User: The target is a hemerythrin-like domain-containing protein from Lentisphaerota: MNSRNHTWIRSGVELVDEQHKEYFRRLDILLGMMEKSELNDYELRRSFDFFRSYAVVHFDTEELLMKISSYPETEGHMRTHEFFSETIERMAEELSVSRDISLVAEELKVFLTGWLEDHIETFDLKLTKFLKERVLANELKDS

The starting minibinder is: SPDEITKAALKFMIKILEEILKNLAKEFREAMEDSDDDDNDDFREFIERMIEIVIRMIKRLREMLKEL

This is the structural model for those sequences.
């Protein structure tokens, strides 16, 4: 079971793998605060800020890799990035008007846990496989 | 020849990494200009780690290229 998590964490492109590790590290922090009933408005807002900013960096990285490599599935991949960003912004607006942050926090948890794992397993692994076949990324990982 | 294919792949990867580094530097400068510096320390640290990784990757690729 855990070997599958190691598989998607290790695409073989170090830059992308480290970005995915950071995503899951911050998600684990959010989940831990929710499990212990320690999540307040400030920490939830900080979580939204992190994932919003993370998306800019991570998606810009992948979109550049797709553009320079002429990745054939660029349009479909970019649509998933747009969907994530729109969803994060909608939930952030819900937080700004909500009197019950628990509902917004649960929405964020479900989204981050499910959608981005599917994105990594489907879209990002296809991209990194394409990049490795075009460039010798495995040797770069070892150094 | 296998060496020529390897050289072309290394040069292509360096080019990609250099462009990624330019974008990371831009994101870092924009984050520093945010009036909300104390709330963005985690993000700036993340960007700095990415920059360090990319610089190390470029250095290693250039060393490999010299050995071919």
């Amino acid at each position: 079971m855990n070997s599958r998590n190691h598989t998607w964490i290790r695409s073989g492109v170090e830059l992308v793998d480290e970005q995915h590790k950071e995503y899951f590290r911050r998600l684990d922090i959010l989940l831990g605060m929710m499990e212990k009933s320690e999540l307040n408005d400030y920490e939830l807002r900080r979580s939204f800020d992190f994932f919003r900013s993370y998306a800019v960096v991570h998606f810009d990285t992948e979109e550049l890799l797709m553009k320079i490599s002429s990745y054939p599935e660029t349009e479909g991949h970019m649509r998933t990035h747009e969907f994530f960003s729109e969803t994060i912004e909608r939930m952030a607006e819900e937080l700004s008007v909500s009197r019950d942050i628990s509902l917004v926090a649960e929405e964020l948890k479900v989204f981050l846990t499910g959608w981005l794992e599917d994105h990594i397993e489907t879209f990002d692994l296809k991209l990194t496989k394409f990049l490795k076949e075009r460039v010798l990324a495995n040797e770069l990982k070892d150094s | 020849s296998p060496d020529e294919i390897t050289k072309a792949a290394l040069k292509f990867m360096i080019k990609i990494l250099e462009e990624i580094l330019k974008n990371l530097a831009k994101e870092f400068r924009e984050a520093m200009e945010d009036s909300d510096d104390d709330d963005n320390d985690d993000f700036r640290e993340f960007i700095e780690r990415m920059i360090e990784i990319v610089i190390r990757m470029i250095k290693r690729l250039r060393e490999m290229l010299k050995e071919l």

What is the site like?

Model: Two binder helices lie across a largely helical surface. The target offers hydrophobic Leu15, Val57, Leu64, Leu65, Ile68 and Val135, alongside acidic Glu14, Glu18, Glu22 and Asp60. Every structure and outcome here is computed rather than measured.

User: Binder Glu19 packs against target Leu64, and binder Ile53 against target Glu14, Leu15 and Glu18. How would you classify E19L with I53H?

Model: As affinity-reducing, by prediction, with no reliable pose. Histidine may fit poorly against target Leu15, but either mutation could be responsible.

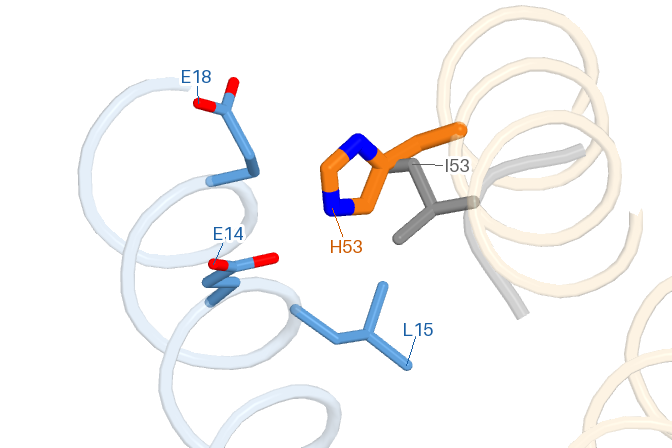
I53H beside target Glu14, Leu15 and Glu18, with the old side chain gray, the new orange and target residues blue. Dashes in these pictures mark polar contacts in a single prediction; a bond that most other predictions lack is treated as absent in the text.

User: Binder Ile16 contacts target Leu65 and Ile68. Should I16A go into affinity maturation?

Model: Yes; it is predicted to boost binding, and joins the parent sequence, the best design so far. Alanine keeps the Ile68 contact, while binder Ile20 reaches target Thr61. A smaller side chain probably lets the helix settle closer.

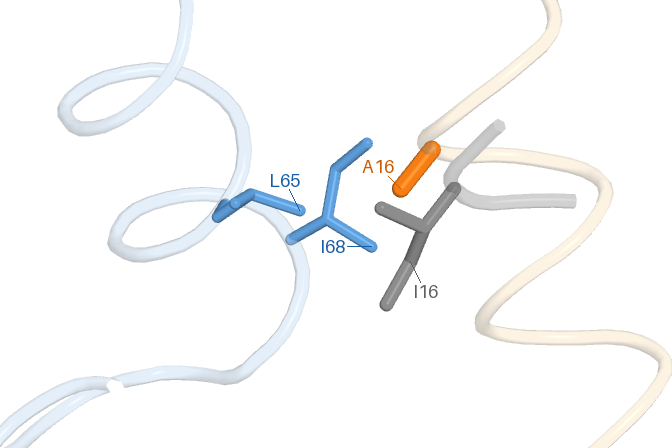
I16A with target Leu65 and Ile68.

User: Binder Asn23 grazes target Leu64, while binder Phe46 rests against target Gln19, Glu22, Tyr54 and Val57. Do N23T and F46M improve, impair or maintain binding?

Model: They likely impair it, leaving no dependable modelled pose. Flexible methionine may replace a broad ring poorly, though threonine could also contribute.

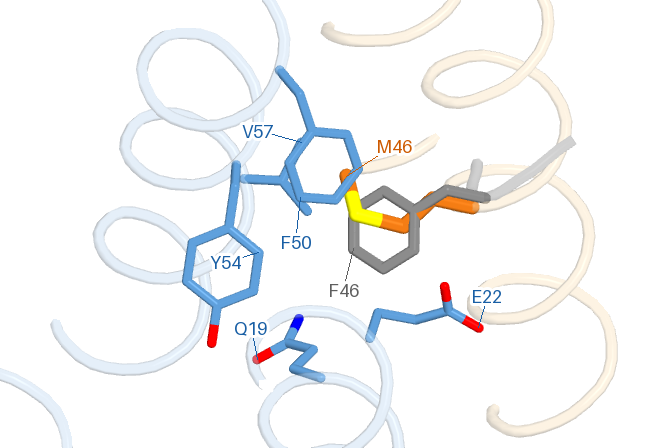
F46M with target Gln19, Glu22, Phe50, Tyr54 and Val57.

User: Binder Ile20 touches target Leu15, Thr61, Leu64 and Leu65. Binder Arg49 pairs with target Glu22 near Arg25, and binder Ile53 meets target Glu14, Leu15 and Glu18. Does the I20V, R49K, I53E variant hold more tightly?

Model: Seemingly not; its predicted grip loosens greatly, and its placement is uncertain. Putting glutamate between the target's glutamates is one plausible cause.

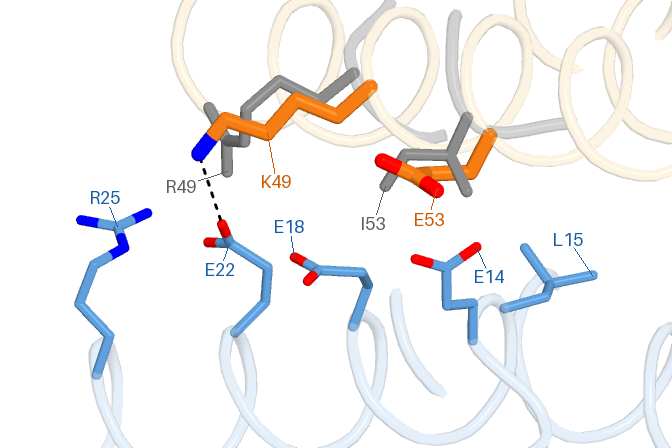
I53E and R49K with target Glu14, Leu15, Glu18, Glu22 and Arg25.

User: Binder Phe43 lies against target Ser53 and Val57. If we swap in F43E, plus R49M at the salt bridge to target Glu22, does the hold change?

Model: Yes, it is predicted to weaken sharply, with no trustworthy pose. Charging a hydrophobic contact and removing an ion pair could both hurt.

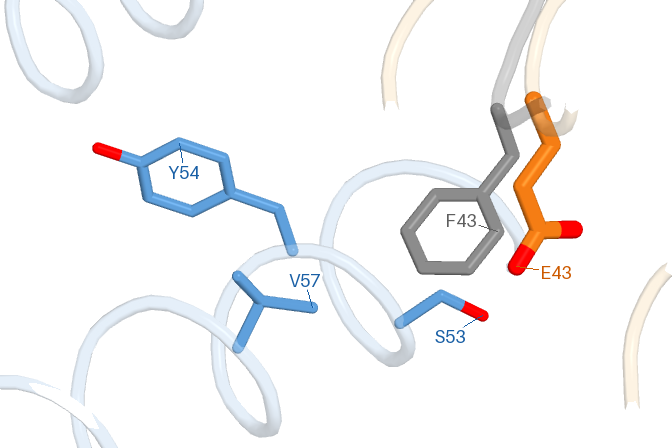
F43E, laid onto the parent's pose, with target Ser53, Tyr54 and Val57.

User: Binder Pro2 has no steady contact, and binder Glu27 sits near the like-charged target Asp60. How do P2K and E27H classify?

Model: As affinity-enhancing in the prediction, so both are kept. Binder His27 packs against target Val57 and hydrogen-bonds to Asp60, while binder Lys2 makes no lasting contact. Trading repulsion for a hydrogen bond is the likelier explanation.

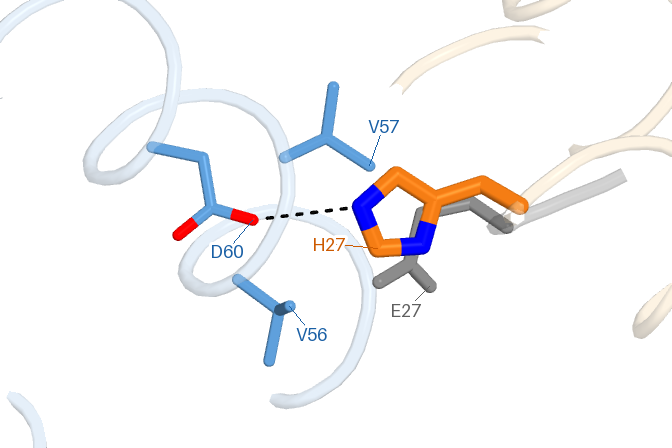
E27H with target Val56, Val57 and Asp60.

User: Binder Leu24 brushes target Val57; binder Asp42 and Arg49 now lack steady partners. Should L24A, D42S and R49Y go forward?

Model: No; they are expected to undermine binding severely, and no convincing pose emerges. The sparse original contacts do not explain this.

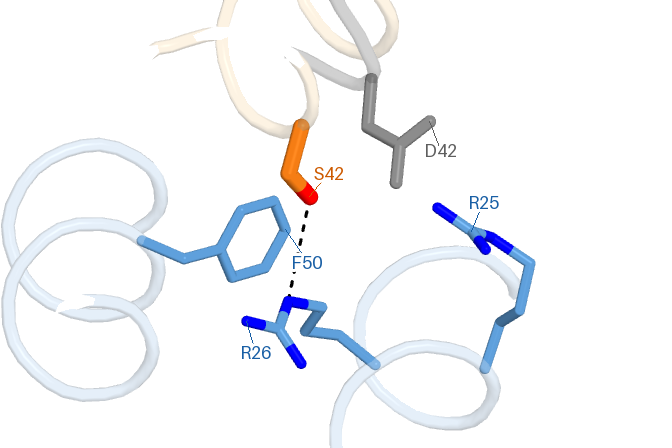
D42S with target Arg25, Arg26 and Phe50.

User: Binder Asn23 now skims target Asp60, and binder Ile47 contacts target Val57. What is your estimate for N23S with I47L?

Model: Predicted binding improves, and both enter the parent sequence. Binder Ser23 hydrogen-bonds to Asp60, Leu47 retains the Val57 contact, and binder Phe43 adds target Phe50. The short hydroxyl and adjusted packing may both help.

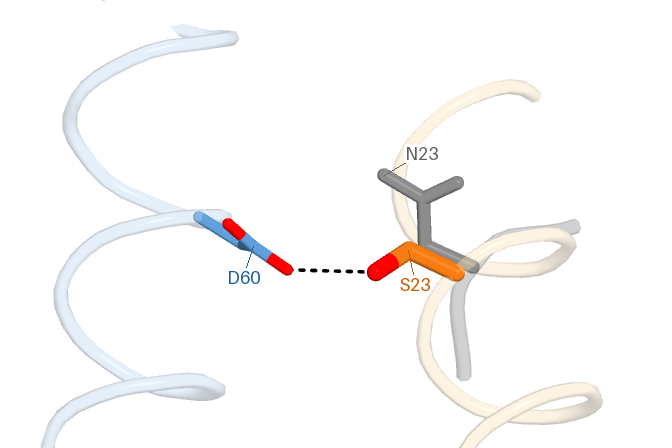
N23S with target Asp60.

User: Binder Phe46 still meets target Gln19, Glu22, Tyr54 and Val57. Does F46Y hold more tightly?

Model: Seemingly not; its modelled grip stays similar, so the parent stands. Tyrosine keeps those contacts except Val57, and binder Met13 loses target Val135. Either ring appears to fit.

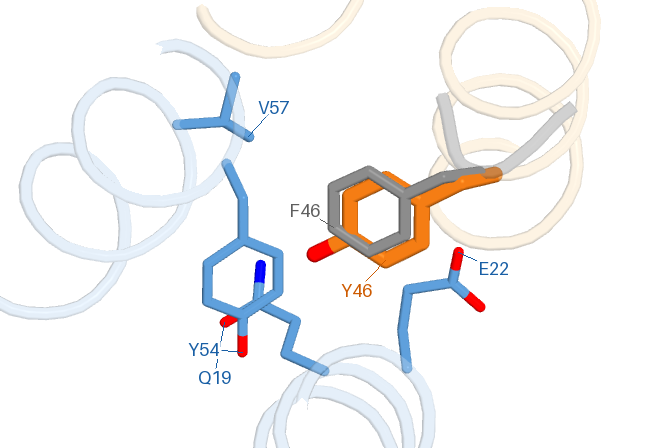
F46Y with target Gln19, Glu22, Tyr54 and Val57.

User: Binder Lys11 has no steady partner, binder Ile20 touches target Leu15, Thr61, Leu64 and Leu65, and binder Arg60 pairs with target Glu14. Do K11R, I20V and R60E change the hold?

Model: Yes, the variant is predicted to hold better and becomes the parent. Binder Arg11 stays unengaged, Val20 loses target Leu15, and binder Glu60 faces a like charge in target Glu14. These contacts do not explain the gain.

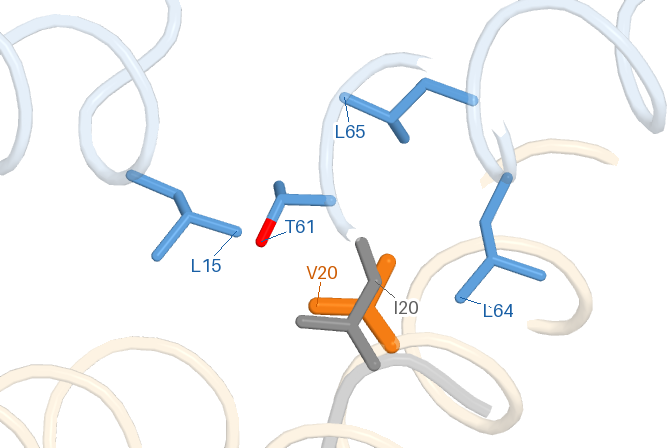
I20V with target Leu15, Thr61, Leu64 and Leu65.

User: Binder Ile53 and Met57 both touch target Leu15, with Ile53 also against Glu14 and Glu18. How would you classify I53V with M57S?

Model: As affinity-reducing, computationally. The pose shifts: binder Val53 keeps Leu15 and Glu18, but Ser57 only grazes target Ser11 and Glu14. Binder Ala9 and Leu10 reach target Trp8, while binder Val20 loses target Leu65. Serine may be too small and polar to cover Leu15.

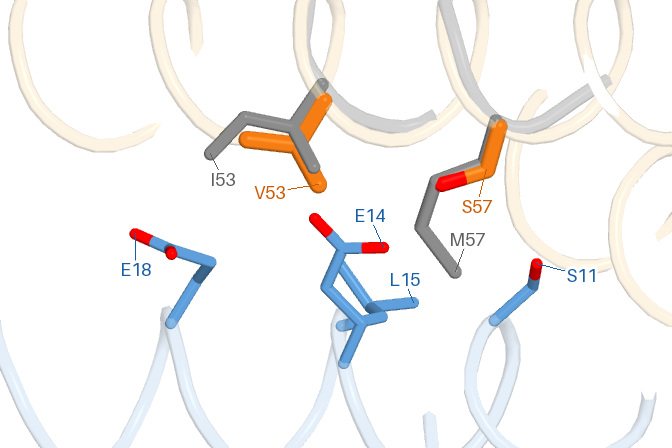
I53V and M57S with target Ser11, Glu14, Leu15 and Glu18, the old binder laid onto the new pose.

User: Binder Met13 contacts target Leu131 and Val135; binder Met64 has no steady contact. Should M13L and M64Y go into maturation?

Model: They are optional; predicted binding hardly changes, and the parent stays. Binder Leu13 keeps only Val135, and Tyr64 brushes target Leu136 and Glu139. Binder Ala16 gains target Leu65 as binder Ala9 loses Val135, so the changes may cancel.

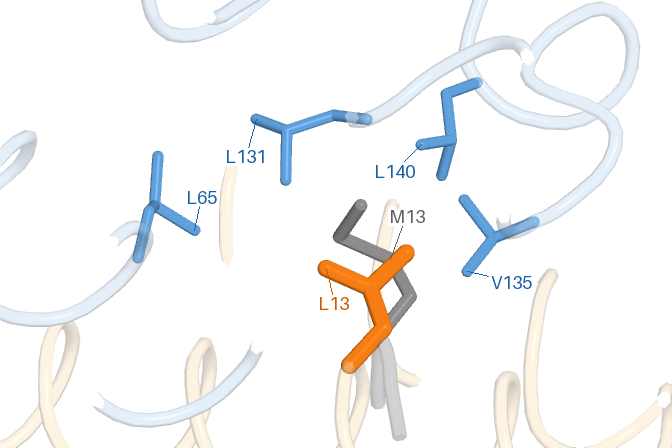
M13L with target Leu65, Leu131, Val135 and Leu140.

User: Binder Arg56 forms a salt bridge with target Glu14. Does R56H improve, impair or maintain binding?

Model: It is predicted to impair it. Histidine finds no steady partner, probably because it is shorter and mostly uncharged.

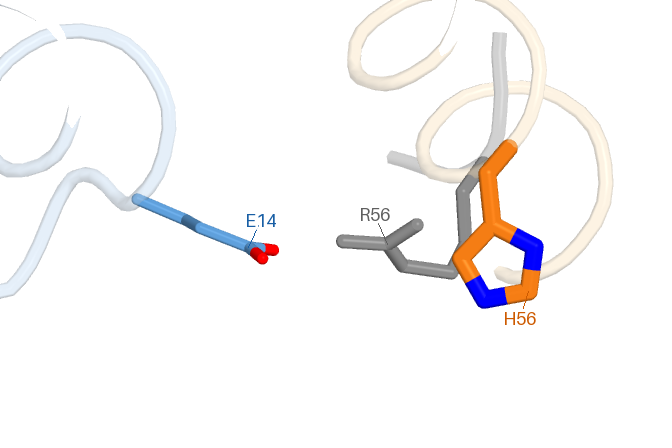
R56H with target Glu14.

User: Binder Glu19 lies against target Leu64 and Ile68, and binder Leu47 against target Val57. Does the E19K, L47N variant grip more tightly?

Model: Seemingly not; the computed grip is far looser, with no reliable pose. Polar asparagine may suit Val57 poorly, though the charge reversal could matter too.

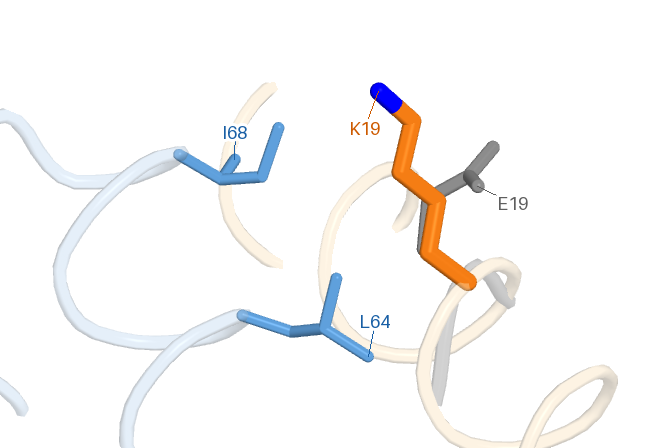
E19K with target Leu64 and Ile68.

User: Binder Ala9 touches target Val135, and binder Phe46 touches target Gln19, Glu22 and Tyr54. Do A9G and F46Y together alter the hold?

Model: Yes, the predicted hold improves, and both are kept. Binder Tyr46 retains those partners, while Gly9 skims target Arg134 and Val135. F46Y alone was neutral in an earlier parent, so glycine or the combination may matter; the contacts give no clear reason.

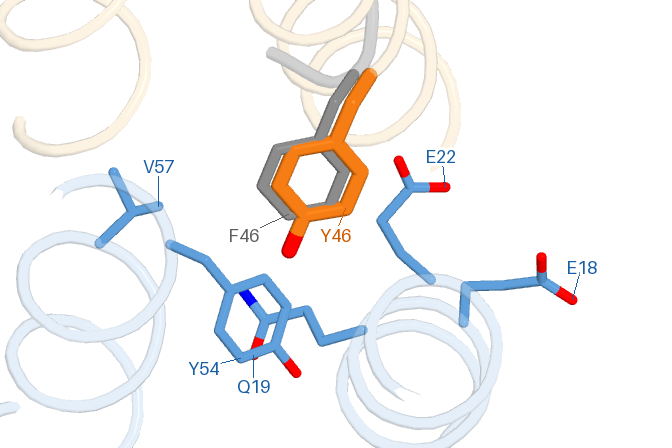
F46Y with target Glu18, Gln19, Glu22, Tyr54 and Val57.

User: Binder Phe12 rests against target Ile68, Ser69 and Arg134, and binder Ile53 now against target Glu14 and Glu18. How do F12Q and I53V classify?

Model: As affinity-enhancing by prediction, and both are adopted. Binder Gln12 packs against Ile68 and Ser69 and hydrogen-bonds to Arg134 and the Ile68 backbone. Binder Val53 meets target Glu14 and Leu15, while binder Lys15 and Glu19 gain target Ile68 and Leu64, respectively. An amide plausibly suits this polar edge. Valine's tolerance here also points toward M57S as the earlier problem.

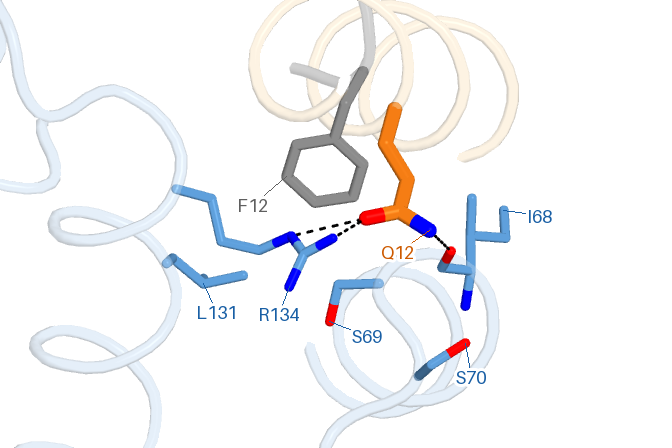
F12Q with target Ile68, Ser69, Ser70, Leu131 and Arg134.

User: Which design is best overall?

Model: This last variant, predicted to bind far better than the start, with a confidently modelled interface: SKDEITKAGLRQMIKALEEVLKSLAKHFREAMEDSDDDDNDDFREYLERMIEVVIRMIKELREMLKEL

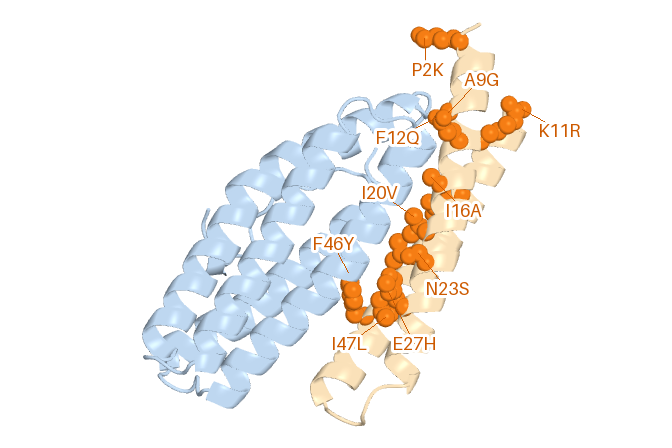
The whole final complex, with the target pale blue, the binder pale orange and side chains differing from the start as orange spheres.

User: What does this target want from a binder?

Model: On the binder's first helix, the predictions favor compact Ala16 and Val20 against the target's Leu64, Leu65 and Ile68 patch, and a hydrophobic residue at 13 for target Val135. They also favor hydrogen-bonding side chains: binder Gln12 for target Arg134 and the Ile68 backbone, and binder His27, perhaps with Ser23, for target Asp60.

On the second helix, they favor aromatic rings at 43 and 46 near target Tyr54, leucine at 47 against target Val57, and hydrophobic residues at 50, 53, 54 and 57 around target Leu15. Binder Arg56 and Arg49 supply charges for target Glu14 and Glu22.

The predictions argue against histidine at binder position 56 and bulk at 16. They also caution against polar or charged replacements at 43, 47, 53 and 57, and against replacing binder Glu19 or Arg49, although those mutations only appear in combinations, leaving their individual effects uncertain.